Fitting a helical minibinder to an anti-sigma factor kinase

The site on this target, an anti-sigma regulatory factor (Ser/Thr protein kinase) from Beggiatoa, posed a problem of mixed chemistry. Hydrophobic side chains on its helices and a long, proline-rich loop lay among acidic residues, so a binder had to cover nonpolar surface while accommodating negative charge. All structures and effects described here were computed, and none rests on a binding measurement.

The target sequence: MPQLCLQIQSQLENVALIGTSVKGICSLTPLSTELTDALQIAIVEWLNNVIEHSYSYSTVQWITVEITLTRQSLLLSVTDNGLGLQSCLLNEATLPVIDPNDIENLPEGGFGLAIIKQIMDEVVYYSTGYKHTLWMKKHLQPDES

The starting minibinder, 76 residues long: HDEEEEVKDKNKGKDKDDSVLLLLIKFLIALRKVIKLYKKAKRAGDDDGPKTRERLKKKMRQVYEEYEEEMEEEQR

The predicted pose of the binder on its target:
């Protein structure tokens, strides 16, 4: 059904363009405004992760975002050609234990994947040679009406 | 006379759960930013100075306090 393919260079200002586009596409769905905002945050967080960890803050690399809307699901995929994510980190990503008085013991990494897994119903990370893809699925619910 | 108004209460409960999720995620994003800056400043050593680390500790408490306040309001 409806599909959109977007490409941006790995510049932080371009991340917002994708975030706004995802939120706009979600307006075609019965998802709540709150969940739509959460999805926008999720895609932005992952794009920042790609730029930081897969591309090491290079600004001239390409990121491809595919957005597919079916009757039952919103599908998002983000593909990069960088260093990629170590696959074990996706499976181990969990929300950190937060003590605001003990910043020394709070983890520096892993937040992004844990956040994405809180929002999305399915998350799969895979590599095909030099391409690395995060595939995400969110179930659409009719109770929003 | 207005029976239709009560039917929407089920949907409000579900929307409230999405609101709680959104607040949590915004909080985690804000926390991650502060933690990352703090640990970067710690690794840099003397050049960043103790003032930067203390400012970031204060900011972290503010992020947490704002989150608690917003969560309390949402659950009223």
């Amino acid at each position: 059904m409806p599909q959109l393919c977007l490409q941006i260079q790995s510049q932080l200002e371009n991340v917002a363009l994708i975030g706004t586009s995802v939120k706009g596409i979600c307006s075609l769905t019965p998802l709540s405004t709150e969940l739509t905002d959460a999805l926008q945050i999720a895609i932005v967080e992952w794009l920042n992760n790609v730029i930081e960890h897969s591309y090491s803050y290079s600004t001239v690399q390409w990121i491809t975002v595919e957005i597919t809307l079916t009757r039952q699901s919103l599908l998002l995929s983000v593909t990069d050609n960088g260093l990629g994510l170590q696959s074990c980190l996706l499976n181990e990503a969990t929300l950190p234990v937060i003590d605001p008085n003990d910043i020394e013991n709070l983890p520096e990494g892993g937040f992004g994947l844990a956040i994405i897994k809180q929002i999305m119903d399915e998350v799969v990370y895979y590599s095909t040679g030099y391409k690395h893809t995060l595939w995400m699925k969110k179930h659409l619910q009719p109770d929003e009406s | 006379h207005d029976e239709e108004e009560e039917v929407k209460d089920k949907n409000k409960g579900k929307d409230k759960d999405d609101s709680v999720l959104l607040l949590l995620i915004k909080f985690l994003i804000a926390l991650r930013k502060v933690i990352k800056l703090y640990k970067k400043a710690k690794r840099a050593g003397d050049d960043d100075g103790p003032k930067t680390r203390e400012r970031l500790k204060k900011k972290m408490r503010q992020v947490y306090e704002e989150y608690e306040e917003e969560m309390e309001e949402e659950q009223r």

The binder's first helix made most of the contacts. Its Leu22, Ile25 and Ile29 lay against the target's helices, its Arg32 formed salt bridges with the target's Glu45 and Glu52, and its later turns followed the target's loop past Ile98, Ile103 and Glu108. The second helix also met that loop. Each candidate carried mutations of the best design so far and was compared with it.

The first candidate, p.Asp15Asn, left predicted affinity essentially unchanged and was not kept. Near the start of the first helix, the aspartate had only grazed the target's Ser32, and the asparagine similarly brushed Glu34. Charge seemed to matter little at so peripheral a position.

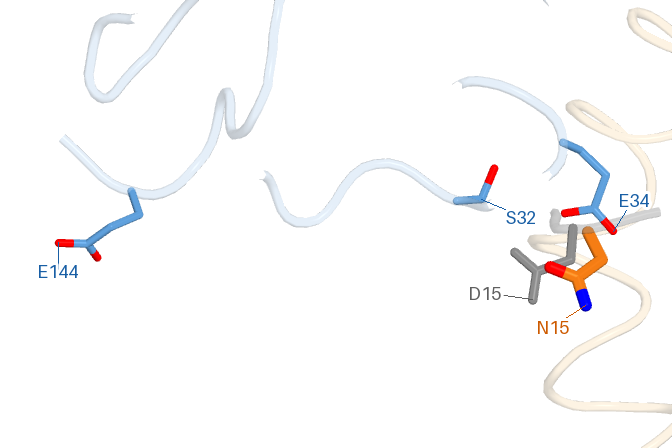
The p.Asp15Asn site near the target's Ser32 and Glu34, with the old side chain in gray, the new one in orange and target residues in blue. Only one of the repeated predictions is pictured each time, with dashes for its possible hydrogen bonds; the text counts only contacts that most of the models share.

With p.Arg32Ile and p.Lys39Arg, the binder was predicted to bind more weakly. Arg32 had paired with the target's glutamates and rested on its Phe111, while Lys39 had hydrogen-bonded to the loop backbone. The candidate could not be placed reliably on the target. Isoleucine cannot form salt bridges, which suggested a cause, but the two mutations could not be separated.

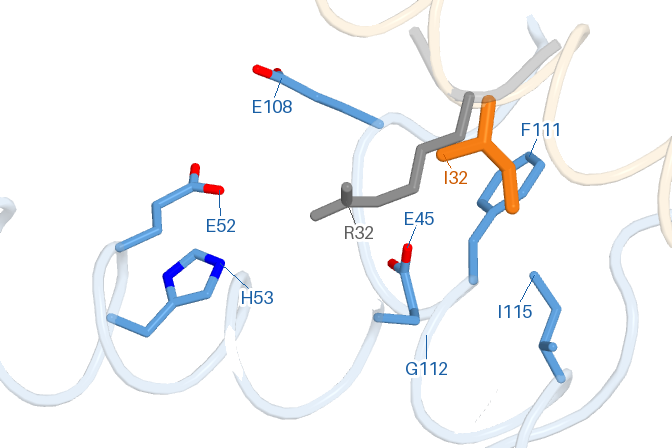
The p.Arg32Ile variant laid onto the earlier design's pose, near the target's Glu45, Glu52 and Phe111.

Next came p.Leu28Tyr, which increased predicted affinity. Midway along the first helix, leucine had touched the target's Phe111 and Ile115. Tyrosine retained these, reached Leu95, Pro96 and Ile98 in the loop, and hydrogen-bonded to the backbone of Pro96. A ring with a polar tip apparently suited a hydrophobic patch edged by accessible backbone. This became the best design so far.

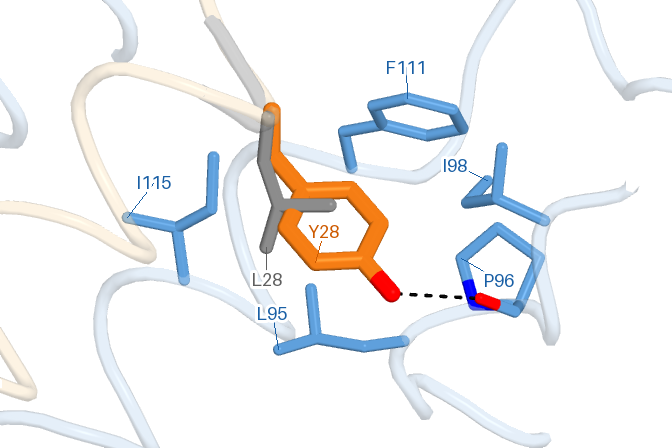
The p.Leu28Tyr site among the target's Leu95, Pro96, Ile98, Phe111 and Ile115.

Combining p.Arg32Lys with p.Tyr38Asp gave a large predicted loss and no dependable model of the complex. Arg32 had been paired with the target's Glu45, and Tyr38 had lain against its Ile103 and hydrogen-bonded to Glu104. Lysine keeps the charge but lacks arginine's broad guanidinium group, and aspartate would bring an acid toward an acidic loop. Either or both could have been responsible.

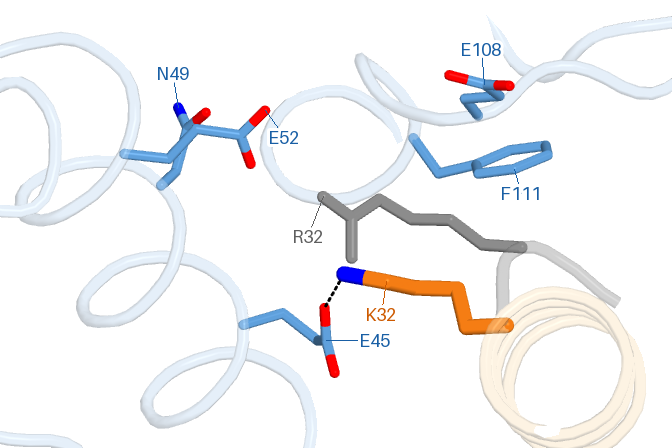
The p.Arg32Lys site with the target's Glu45, Glu52 and Phe111.

The candidate carrying p.Tyr38Phe ranked level with the best design so far and was set aside. The ring stayed on the target's Ile103 but lost the hydrogen bond to Glu104, which gained a salt bridge with the binder's Arg53. Other contacts shifted from the target's Ile98 toward Pro107. The hydroxyl appeared dispensable, perhaps because the loop found other partners.

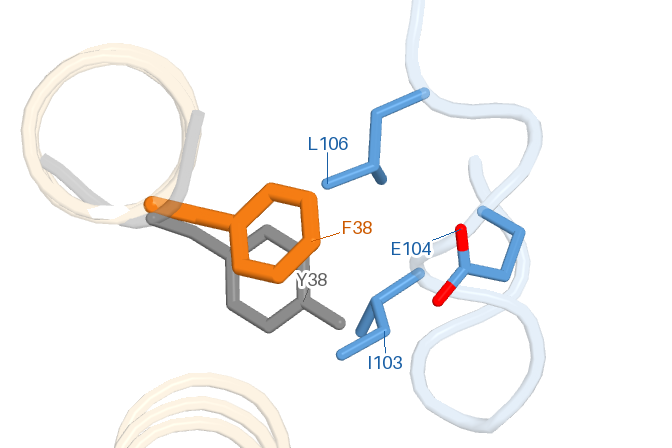
The p.Tyr38Phe site beside the target's Ile103, Glu104 and Leu106.

The pair p.Leu22Ala and p.Tyr64Lys scored far below the best design so far. Leu22 had sat against Glu34, Asp37 and Ala38 on a target helix, and Tyr64, on the binder's second helix, had covered the target's Ile98 and Pro100. No convincing binding arrangement emerged. Nonpolar packing was probably lost at both sites, though the share of each was unknown.

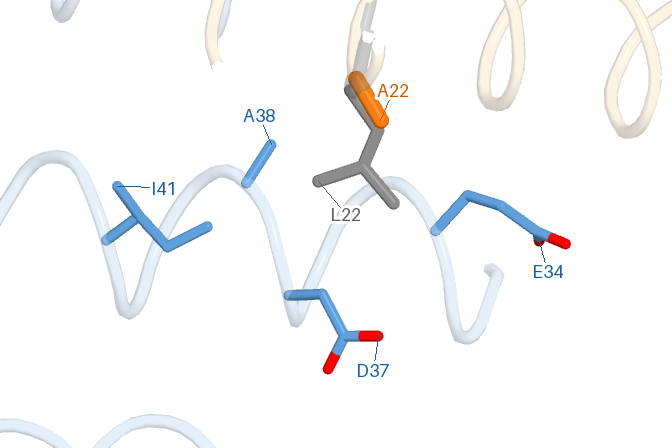
The p.Leu22Ala variant laid onto the earlier design's pose, facing the target's Glu34, Asp37 and Ala38.

Predicted affinity for the candidate with p.Asp15Gln and p.Tyr28Val decreased. Glutamine remained at the fringe, just reaching the target's Ser32 and Glu34. Valine kept only the target's Phe111, giving up Leu95, Pro96, Ile98, Ile115 and the backbone hydrogen bond. Its short reach was the likelier cause, although it was not tested alone.

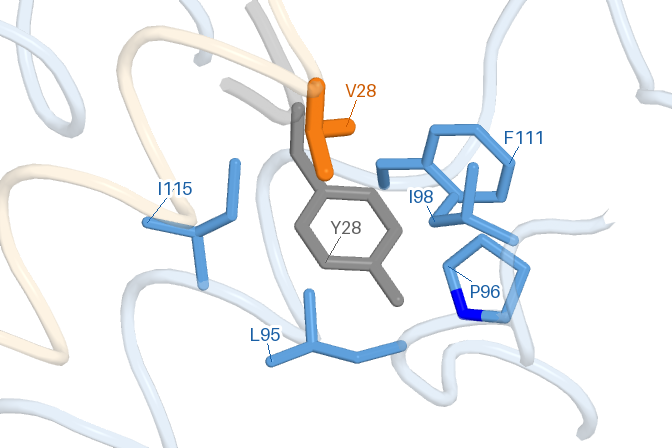
The p.Tyr28Val site with the target's Leu95, Pro96, Ile98, Phe111 and Ile115.

Introducing p.Tyr38Leu made no appreciable difference to predicted affinity, and tyrosine stayed. Leucine settled against the target's Leu106 instead of Ile103 and Glu104, while the binder's Lys39 replaced Arg43 as the salt-bridge partner of the target's Glu108. Position 38 thus seemed to accept a sizeable hydrophobic side chain with or without a ring.

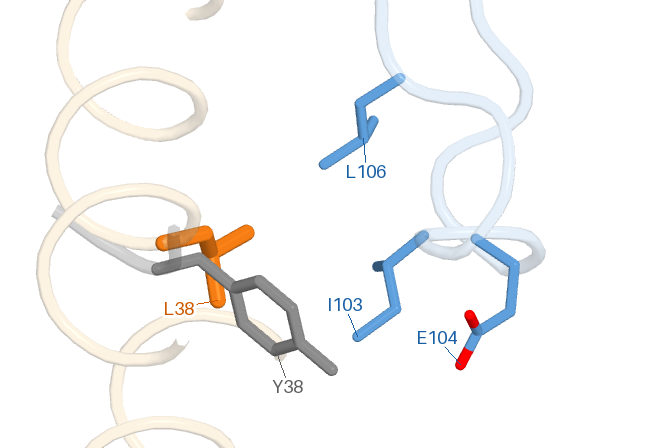
The p.Tyr38Leu site near the target's Ile103, Glu104 and Leu106.

Together, p.Lys39Phe and p.Met60Leu ranked higher, and both were carried forward. Phenylalanine gave up lysine's hydrogen bond to the backbone of the target's Leu106 and lay against Leu106 and Glu108. On the second helix, leucine kept the target's Pro100 but lost methionine's contacts with Ile103 and Leu106 in this model. Better nonpolar cover of the loop at position 39 was a plausible reason, but neither mutation could be credited individually.

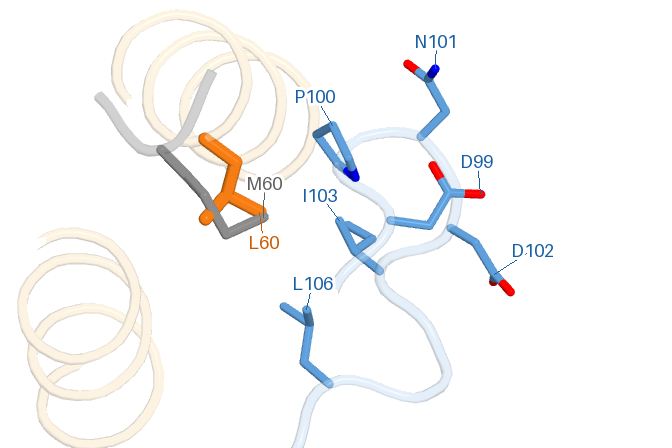
The p.Met60Leu site with the target's Pro100, Ile103 and Leu106.

A candidate with p.Leu24Asn and p.Leu56His scored about the same and was not adopted. Leu24 had only skimmed the target's Leu95 and Gln118, and asparagine made no lasting contact. At position 56, histidine loosened leucine's contact with the target's Ile103. The binder's Tyr28 also lost its packing and hydrogen bond with the target's Pro96, a caution against attributing the value of tyrosine to that bond alone.

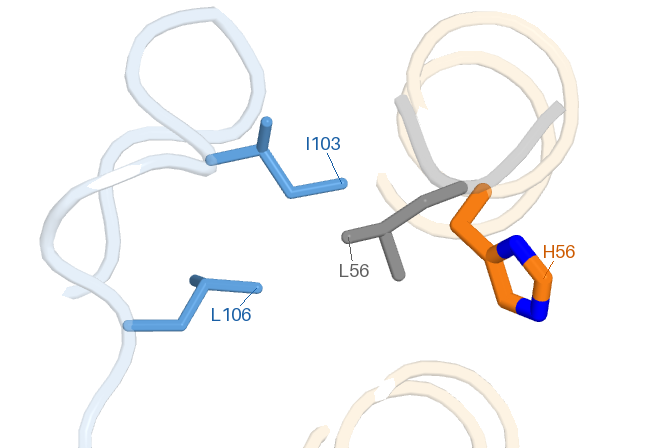
The p.Leu56His site beside the target's Ile103 and Leu106.

For p.Tyr28Leu with p.Phe39Asp, the result was a predicted loss. Leucine touched the target's Leu95 and Ile115 but not Pro96 or Phe111. Aspartate abandoned phenylalanine's contacts with the target's Leu106 and Glu108, and the binder's Arg43 lost its salt bridge to that glutamate. The reversal at position 28 agreed with the earlier preference for tyrosine, and an acid near the acidic loop may have added to the cost.

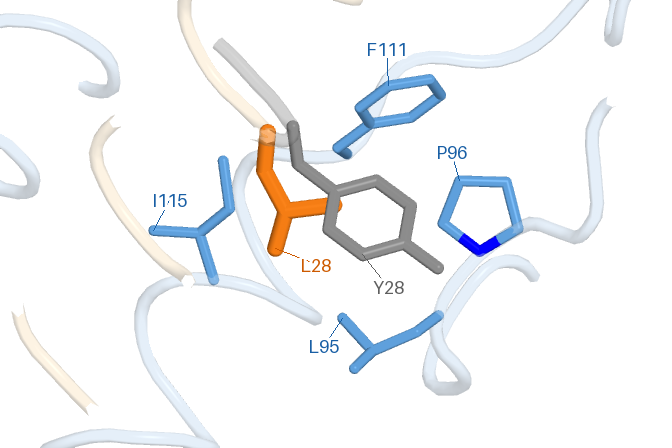
The p.Tyr28Leu site with the target's Leu95, Pro96, Phe111 and Ile115.

On its own, p.Leu22Tyr ranked lower. Tyrosine met the same target residues as leucine, Glu34, Asp37 and Ala38, and the binder even gained some packing nearby. The contacts did not explain the result, though the larger ring may have fitted less comfortably against the helix.

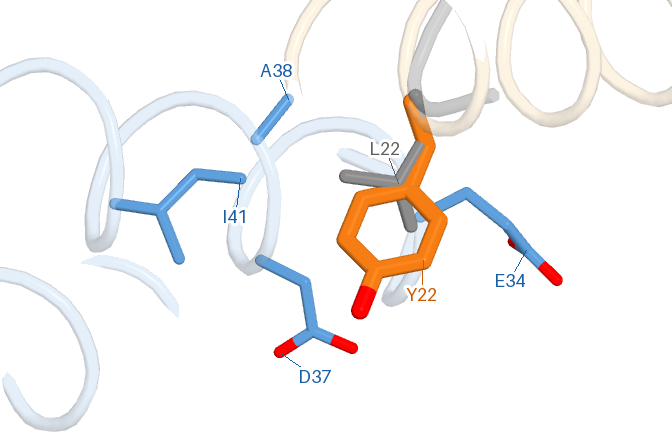
The p.Leu22Tyr site facing the target's Glu34, Asp37, Ala38 and Ile41.

The candidate bearing p.Asp18Glu and p.Leu22Arg was predicted to bind far more weakly, and its position on the target was uncertain. Asp18 had hydrogen-bonded to the target's Ser32 and touched Leu35, next to the patch covered by the binder's Leu22. Arginine might seem a match for the target's Glu34 and Asp37, but compact nonpolar packing may have mattered more there. The longer acid at position 18 could also have disturbed the fit.

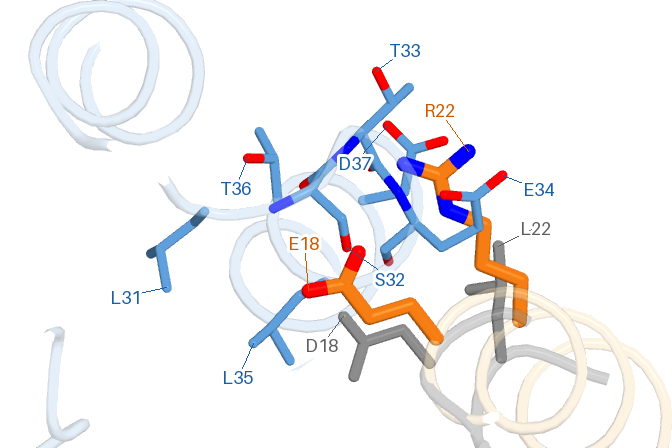
The p.Asp18Glu and p.Leu22Arg variant laid onto the earlier design's pose, near the target's Ser32, Glu34, Leu35 and Asp37.

With p.Lys57Ile, predicted affinity held steady, and the mutation was not retained. Both side chains at this second-helix position rested on the target's Ile103, so the hydrocarbon stem of lysine presumably already supplied what isoleucine offered.

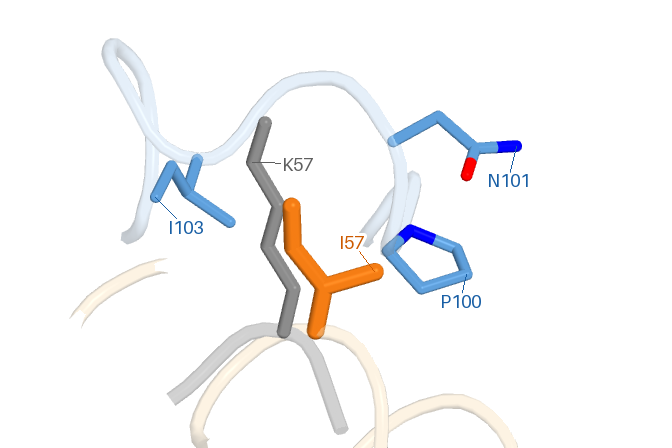
The p.Lys57Ile site near the target's Pro100, Asn101 and Ile103.

The mutations p.Ile35Val and p.Lys40Arg produced a predicted gain and were both kept. Isoleucine had touched the target's Leu106, whereas the smaller valine also met Ile103 and Glu108. The binder's Phe27 and Lys36 picked up the target's Ile98 and Glu108, respectively. Position 40 had no persistent target contact before or after. Valine may have let the loop settle closer, although an indirect contribution from arginine could not be excluded.

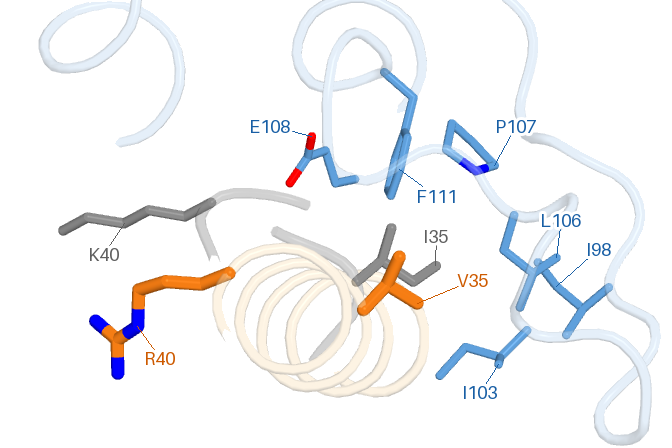
The p.Ile35Val and p.Lys40Arg sites, with the target's Ile103, Leu106, Glu108 and Phe111.

Reversing a charge with p.Arg32Glu decreased predicted affinity. Glutamate still lay against the target's Phe111 and added Gly109, but the salt bridge to Glu45 gave way to two negative charges in close proximity. As a single mutation, this was the most direct evidence that the pairing with Glu45 mattered.

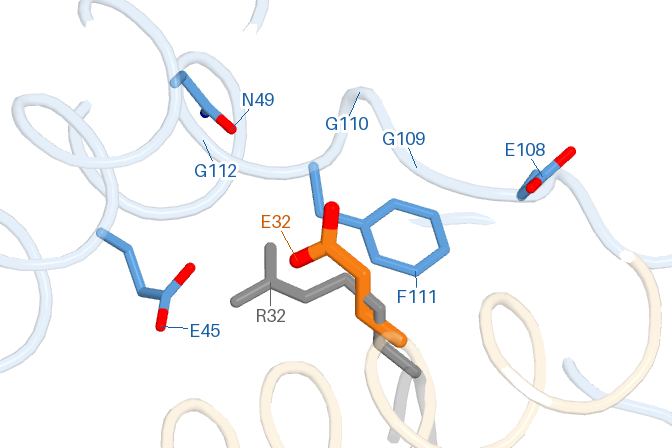
The p.Arg32Glu site with the target's Glu45, Gly109 and Phe111.

The candidate with p.Val35Phe scored far below the best design so far. The ring kept the target's Leu106 and exchanged Ile103 and Glu108 for Ile98, Pro107 and Phe111. Meanwhile, the binder's Ile25 lost the target's Gln118 and Ile119, and its Phe27 lost Ile98. The added bulk probably wedged against the loop and shifted the packing along the helix.

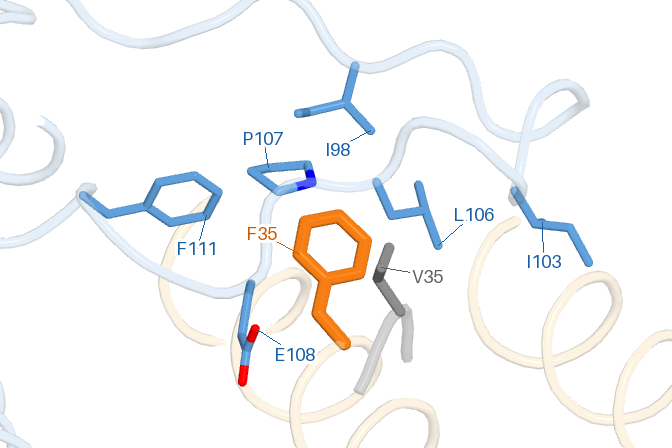
The p.Val35Phe site among the target's Ile98, Ile103, Leu106, Pro107 and Phe111.

The best design overall carried p.Leu28Tyr, p.Ile35Val, p.Lys39Phe, p.Lys40Arg and p.Met60Leu. It was predicted to bind far more tightly than the starting design, with a confidently modelled interface.

Its sequence: HDEEEEVKDKNKGKDKDDSVLLLLIKFYIALRKVVKLYFRAKRAGDDDGPKTRERLKKKLRQVYEEYEEEMEEEQR

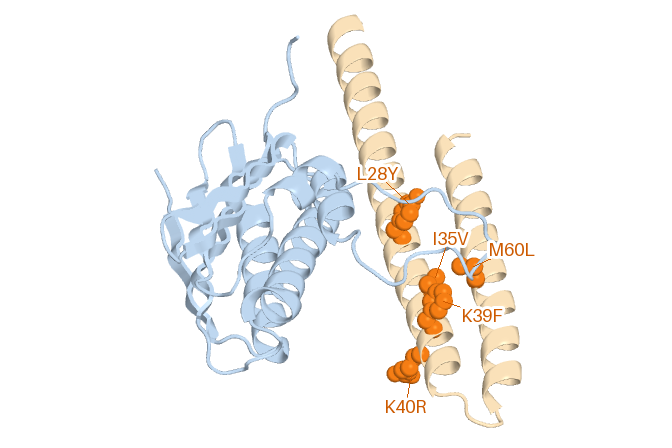
The final complex, with the target in pale blue, the binder in pale orange and the side chains that differ from the start as orange spheres.

Overall, the predictions favored a helix whose hydrophobic side chains were sized to each patch, with positive charge facing the target's glutamates. The clearest preferences were for tyrosine at binder position 28, spanning the target's Leu95, Pro96, Ile98 and Phe111; arginine at 32, paired with Glu45; leucine at 22, against the helix around Ala38; and a small branched residue at 35, beside Leu106. Phe39 and Leu60 were favored as a pair, and Val35 in company with Arg40. Position 38 accepted tyrosine, phenylalanine or leucine, while 15, 24, 56 and 57 tolerated the changes tried. The binder's Ile25, Ile29, Lys42 and Arg43 also carried contacts but were never varied.

The predictions argued against an acid at 32, aromatic bulk at 22 or 35, and shorter aliphatic side chains at 28. On the weaker evidence of paired mutations, they also disfavored aspartate at 38 or 39, facing the acidic loop, and giving up Leu22 and Tyr64 for small or charged residues.